Engineer: How does a nanobody grip a surface that mixes greasy helix side chains with scattered charges? That is the problem on integration host factor subunit alpha, a bacterial DNA-bending protein.

Target sequence: MSKLRDTLTKAEIAHGIHRKVGISRTGSQEMVEAILAAMGSAMERGENVKITGFGTFQLRDKGARVGRNPKTGEEKPISPRRVLTFKACNRLKEQVAGAPGPKTFAEGADRRSRGRPGI

Starting nanobody: QVKLEESGGGSVQAGGSLRLSCAASGHIFLPLLWGWFRQVPGKEREGVARILASSGITWYADSVRDRFTISQDNAKNTVYLQMNSLKLEDTAIYYCTLILLRRGGDITLIEVWGQGTQVTVSS

The two are predicted to dock like this:
């Protein structure tokens, strides 16, 4: 368990393309950038971006509404805005979670009261 | 659908030149990477040349470097392979490929291959 907080960067994705596909490092970086720019342009036009086997970047238009200050309770209007969300497909969610479903209740409460994260 | 069609193949004597063309048709949103591959029957397919559609950066196999030139015309969705100083060992079926984003409701990354065009170099 030597690394739990590594972050995969755009540069590291491009390096993977360079090694696996065999195009230059610069070319791999430009390919990644071209794909992301095309996705960004589509979303700027109000279009969703769905990547099969991975997930969907969804745009949702939120209308005007009333928000409440959580410290004071004061209500204020909130302007309409466009919100971008990402919804992973089920296959990706299961790969990330590492478990197929809930466990049976065969074990005692001691595990719940002292249970380790990630199980 | 996206289709690739190669043309310009044929027979030429060693030391001669040929120019291959490959035109893409169909619903292309963004071309990403053009390639030329070749295959001698009974052998594995090998990469010959590639060009990034956005920047024009190229790659060549060592066996063809300085003899072959890949180029593109983005307005025509077409890639070219200029083959100079041809050798007997350049005899093969040449295939065009394209990795692209296709638009059809969803943006989908696909790889498309042509049917191939024969190049025969003779002494």
């Amino acid at each position: 368990m030597s690394k739990l907080r590594d972050t995969l960067t755009k540069a590291e994705i491009a390096h993977g393309i360079h090694r696996k596909v065999g195009i230059s490092r610069t070319g791999s970086q430009e390919m990644v950038e071209a794909i992301l720019a095309a996705m960004g342009s589509a979303m700027e036009r109000g279009e969703n971006v769905k990547i099969t086997g991975f997930g969907t970047f969804q745009l949702r238009d939120k209308g005007a509404r009333v928000g409440r200050n959580p410290k004071t309770g004061e209500e204020k209007p909130i302007s309409p805005r466009r919100v971008l969300t990402f919804k992973a497909c089920n296959r990706l969610k299961e790969q990330v979670a590492g478990a197929p479903g809930p466990k049976t209740f065969a074990e005692g409460a001691d595990r719940r009261s002292r249970g380790r994260p990630g199980i | 659908q996206v289709k690739l069609e190669e043309s310009g193949g044929g027979s030429v004597q060693a030391g001669g030149s040929l120019r291959l063309s490959c035109a893409a048709s169909g619903h292309i949103f963004l071309p990403l990477l053009w390639g030329w591959f070749r295959q001698v029957p009974g052998k594995e397919r090998e990469g010959v040349a590639r060009i990034l559609a956005s920047s024009g950066i190229t790659w060549y196999a060592d066996s063809v470097r300085d003899r072959f030139t890949i180029s593109q015309d983005n307005a025509k969705n077409t890639v070219y392979l200029q083959m100079n100083s041809l050798k007997l060992e350049d005899t093969a079926i040449y295939y065009c490929t394209l990795i692209l984003l296709r638009r059809g409701g969803d943006i989908t990354l696909i790889e498309v291959w042509g049917q191939g065009t024969q190049v025969t170099v003779s002494s």

Analyst: It has to cover the target's I23, M31, I35 and A38 while accommodating acidic E30 and a strand carrying basic K50. Numbering is sequential along each chain, without an antibody scheme. All structures and binding effects here are computed predictions, not laboratory measurements.

Engineer: Our template is the best design so far. Take the binder's R102→E in CDR3, where arginine has no steady target contact. Is it a stronger or weaker candidate?

Analyst: Stronger, the prediction says, and it becomes the template. Glutamate makes no steady contact either, so contacts don't explain the gain.

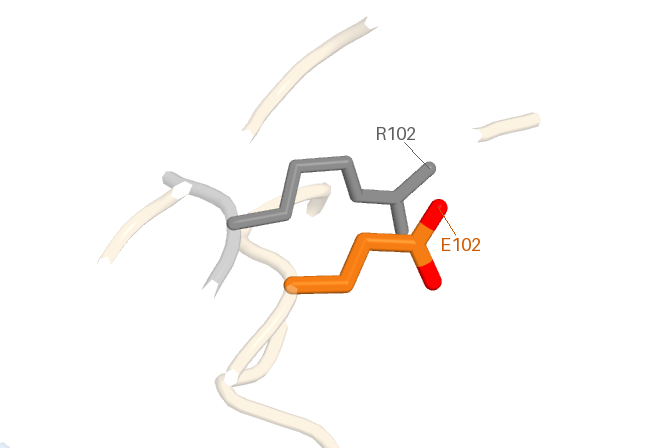
R102→E, with no target residue near enough to draw; close-ups show old side chains gray, new ones orange and target residues blue. Dashes in these pictures mark polar contacts in a single prediction; the description keeps to bonds found in a majority of the models.

Engineer: Binder L33 packs on target I23 and M31, while R103 pairs with target E47 near like-charged R45. Do L33→V and R103→G impair predicted binding?

Analyst: No, it's enhanced, and both are kept. V33 only grazes M31, G103 has no steady contact, and binder I107 gains a backbone hydrogen bond to target T52. Relief of repulsion from R45 may outweigh the lost packing and salt bridge.

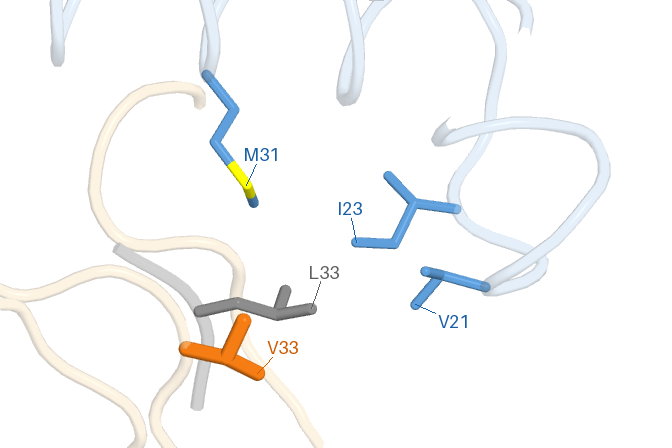
L33→V beside target V21, I23 and M31.

Engineer: In CDR2, I57 rests on target T26, and in CDR3, G103 has no steady partner. Are I57→R and G103→R bad news?

Analyst: Yes, predicted binding suffers, so the template stays. R57 keeps T26 and adds a salt bridge to target E30. R103 regains E47 but again approaches R45, which could be the cost.

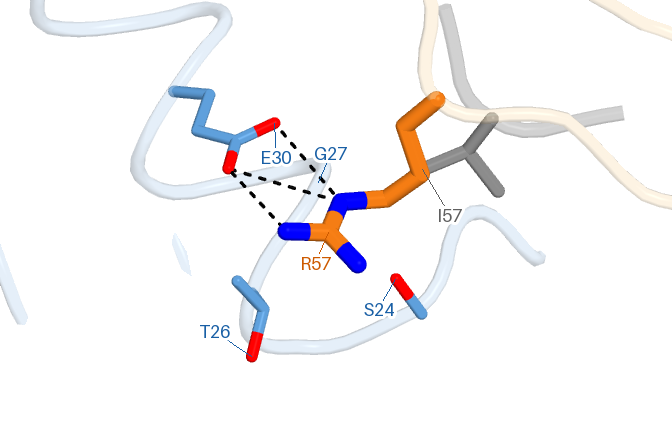
I57→R beside target S24, T26, G27 and E30.

Engineer: In CDR1, L30 lies against target A34, I35 and A38, and L32 against I35. May I ask whether L30→M with L32→F hurts?

Analyst: It does, badly, in the prediction, and both are dropped. No reliable pose emerges. This helix face may fit leucine better than a longer chain or a ring.

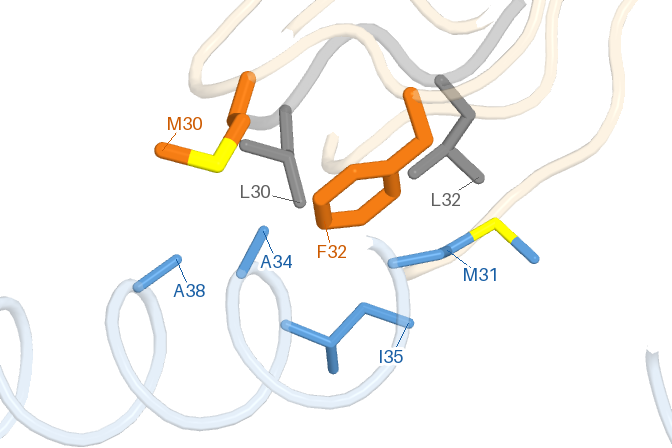
L30→M and L32→F beside target M31, A34, I35 and A38.

Engineer: Binder S54 skims target E30, M31 and A34, and I57 sits on T26. Are S54→V and I57→S favourable or unfavourable?

Analyst: Strongly unfavourable, as modelled, so neither stays. V54 packs on A34, but S57 loses T26, and binder I107 loses its bond to target T52. Serine is probably too short at 57, though valine may share the blame.

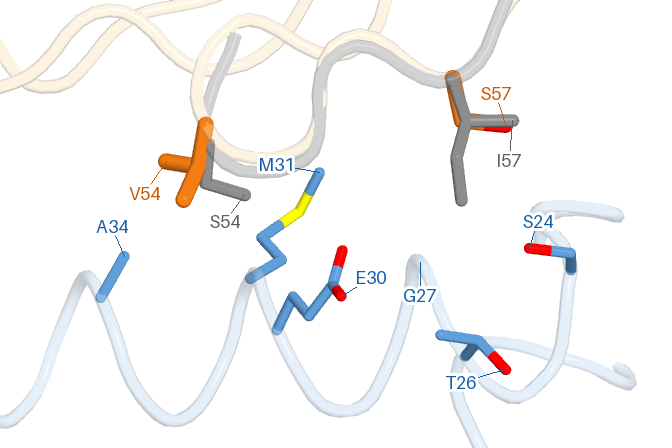
S54→V and I57→S beside target S24, T26, G27, E30, M31 and A34.

Engineer: Binder L52 contacts target I23 and G27, and S55 leans on E30. Would L52→Y with S55→G be stronger or weaker?

Analyst: Much weaker, by prediction, and the template holds. The complex has no dependable arrangement. Tyrosine may crowd the helix at G27, or glycine may loosen the loop.

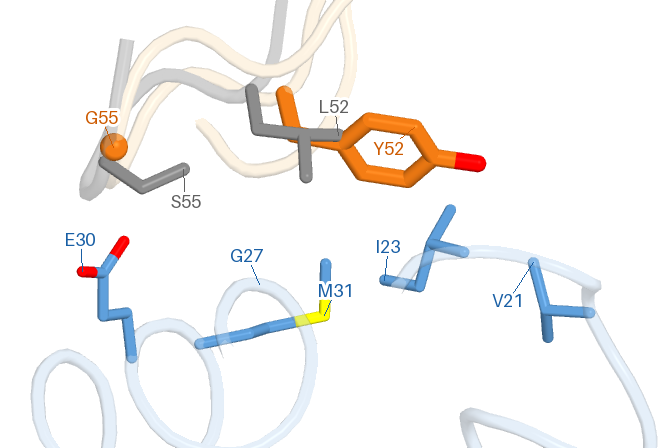
L52→Y and S55→G beside target V21, I23, G27, E30 and M31.

Engineer: Binder L32 touches target I35, and T108 hydrogen-bonds to target T52. Is predicted binding impaired by L32→M and T108→Q?

Analyst: Yes, severely, so we discard both. The binder finds no convincing placement. Longer, more flexible side chains plausibly suit these close contacts poorly.

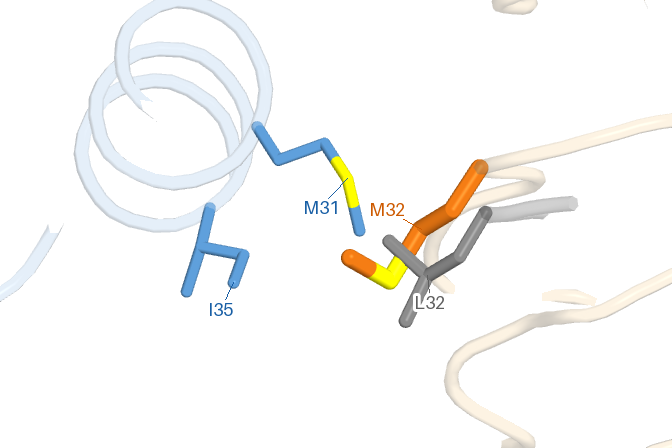
L32→M beside target M31 and I35.

Engineer: Binder S55 meets target E30, and D106 forms a salt bridge with target K50. Do S55→E and D106→N spell trouble?

Analyst: Yes, predicted binding falls sharply, and neither is kept. With no trustworthy pose, I can only infer that glutamate repels E30. Asparagine also gives up the charge pairing with K50.

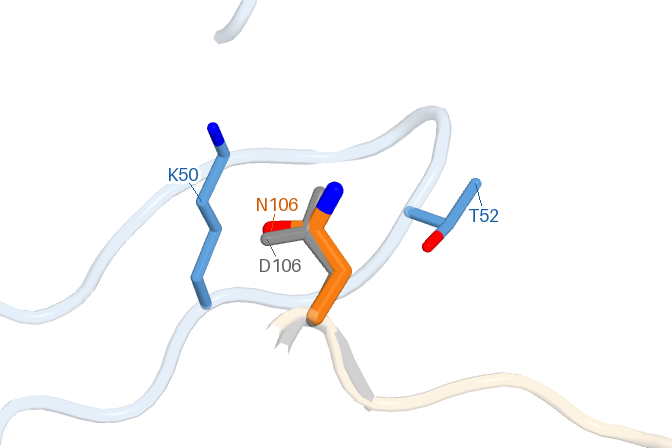
D106→N beside target K50 and T52, with the variant laid onto the earlier design's pose.

Engineer: Binder V33 only brushes target M31, and T108 bonds to T52. Could you tell me whether V33→L with T108→I is bad news?

Analyst: Very bad, in the model, so the template is unchanged. L33 reaches target I23, and I108 packs on T52 but has no hydroxyl to bond with it. That loss may matter, though binder I57 also slips off target T26.

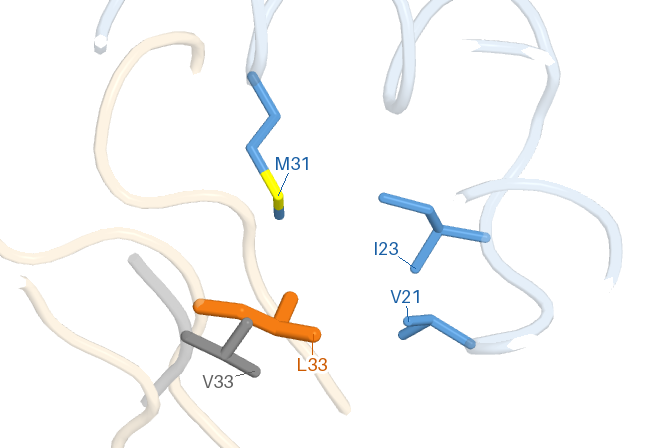
V33→L beside target V21, I23 and M31.

Engineer: Now pair V33→L with I57→R, again replacing the light touch on target M31 and the packing on T26. Favourable or unfavourable?

Analyst: Favourable, as computed, and this is the new template. L33 covers I23 and M31, R57 holds T26 and bridges to E30, and binder R50 regains a hydrogen bond to target V21's backbone. Each mutation appeared earlier in a losing pair, which casts suspicion on their former partners, G103→R and T108→I.

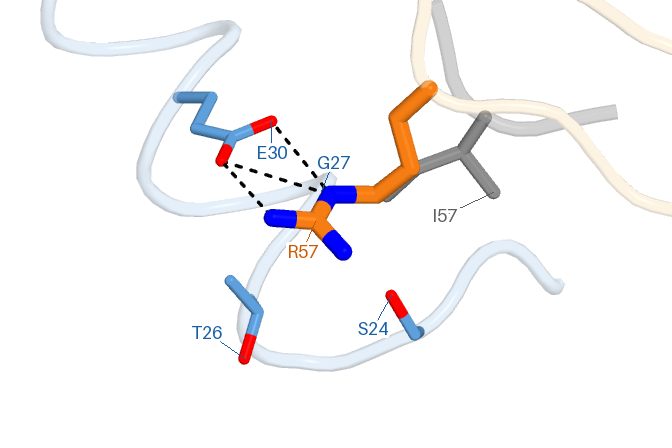
I57→R beside target S24, T26, G27 and E30.

Engineer: Binder F29 packs on target A38 and A42, while D106 contacts T52 and pairs with K50. Do F29→W and D106→G make a stronger or weaker candidate?

Analyst: Stronger, the model suggests, and both carry forward. W29 lies on A38 and M39, while G106 scarcely meets K50 and T52. The larger ring may cover the helix better, but either mutation could be responsible. The K50 salt bridge appears dispensable here.

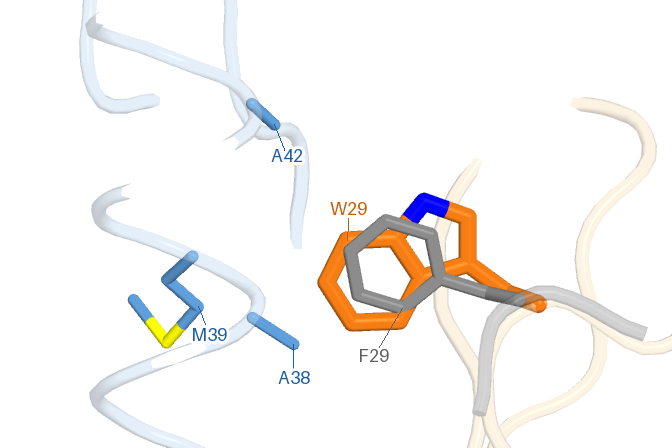
F29→W beside target A38, M39 and A42.

Engineer: Binder L33 covers target I23 and M31. Does L33→T alone impair binding?

Analyst: Yes, a large loss is predicted, so leucine stays. Threonine hardly reaches either residue, and binder L52 and W59 lose packing too. Similarly sized valine was tolerated in an earlier template, so polarity in this greasy patch may matter alongside reach.

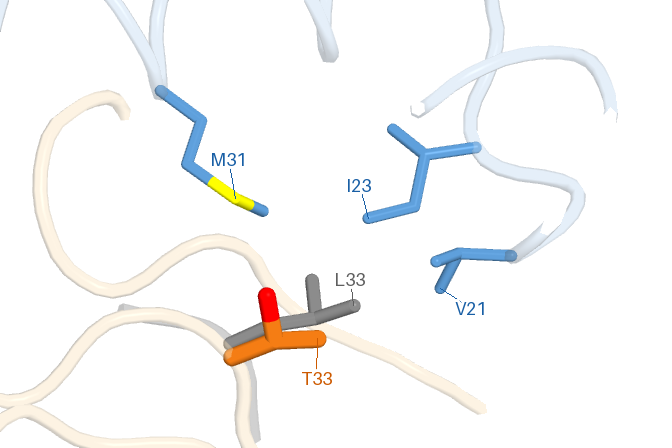
L33→T beside target V21, I23 and M31.

Engineer: Binder I99 grazes target V21, and T108 still bonds to T52. Are I99→V and T108→Q bad news?

Analyst: Yes, modelled binding drops, and we keep the template. V99 has no steady contact, and Q108 only brushes T52. This again suggests the threonine's hydrogen bond matters, without isolating it.

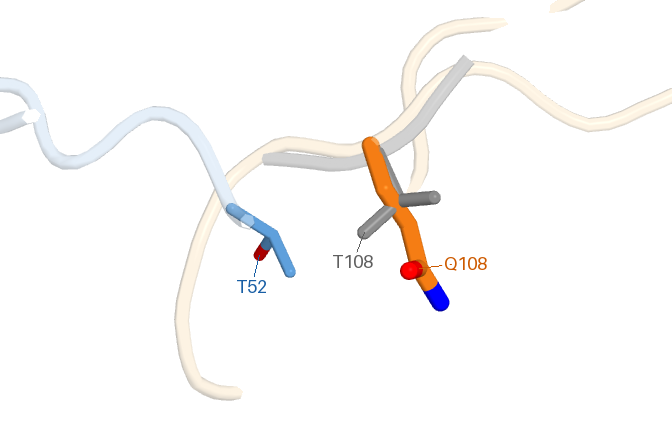
T108→Q beside target T52.

Engineer: Binder L30 packs on target I35 and A38, and R57 on T26 and E30, with its salt bridge. Might I ask whether L30→M with R57→Y does harm?

Analyst: Considerable harm is predicted, so both are rejected. M30 keeps its partners and adds A34, but Y57 merely skims target S24, T26 and E30. Lost packing and charge pairing at 57 are the likelier cause.

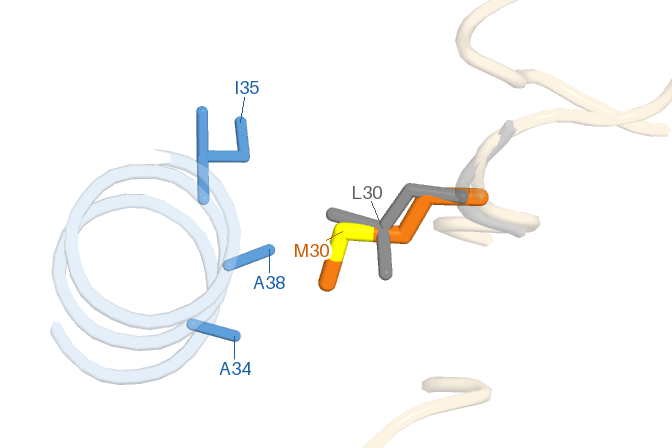
L30→M beside target A34, I35 and A38.

Engineer: Binder W29 covers target A38 and M39, and R57 holds T26 and E30. Are W29→F and R57→S favourable or unfavourable?

Analyst: Highly unfavourable, by prediction, and the template stands. F29 keeps only A38, S57 barely reaches E30, and binder L33 and L52 come off target M31. Shrinking both side chains probably loosens the grip along the helix.

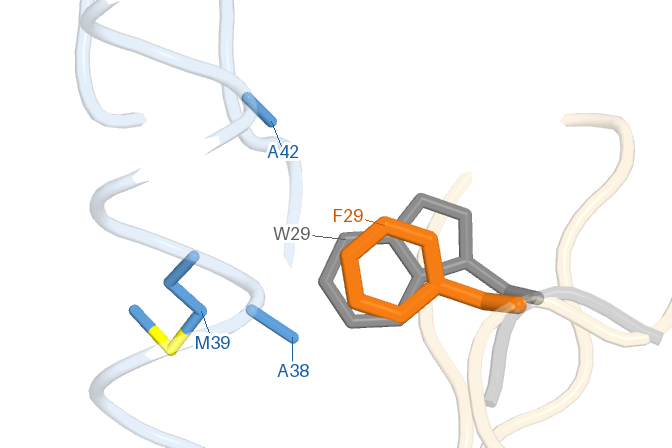
W29→F beside target A38, M39 and A42.

Engineer: Which design is best overall?

Analyst: The one carrying F29→W, I57→R, R102→E, R103→G and D106→G, with L33 restored. Its modelled interface is confident, and it is predicted to bind far better than the start.

Final nanobody: QVKLEESGGGSVQAGGSLRLSCAASGHIWLPLLWGWFRQVPGKEREGVARILASSGRTWYADSVRDRFTISQDNAKNTVYLQMNSLKLEDTAIYYCTLILLEGGGGITLIEVWGQGTQVTVSS

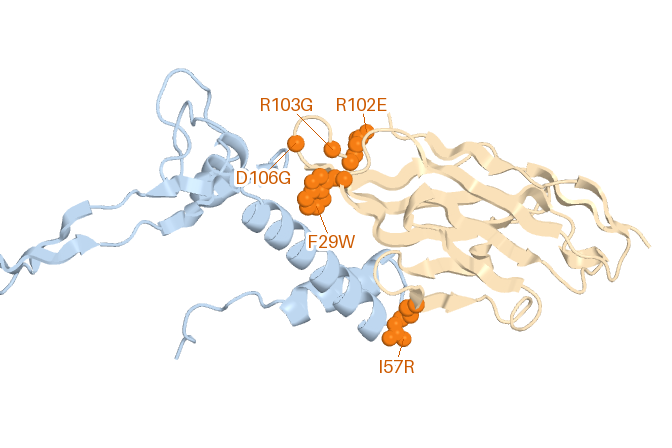
The final complex, with the target pale blue, the binder pale orange and side chains that differ from the start as orange spheres.

Engineer: What does this target want from a binder?

Analyst: The predictions favour hydrophobic cover along its helix: binder W29 on target A38 and M39, and leucines at 30, 32, 33 and 52 spanning I23, G27, M31, I35 and A38. Binder W59 adds packing on I23, and L101 on I35.

Around that, they favour polar partners: binder R57 and S55 for target E30, R50 for V21's backbone, I107's backbone against K50 and T52, and T108's hydroxyl for T52.

They disfavour arginine at binder 102 and threonine at 33. Less certainly, since these mutations came in pairs, they argue against arginine at 103, an acid at 55, serine or tyrosine at 57, and replacing T108 or the leucines at 30, 32 and 52.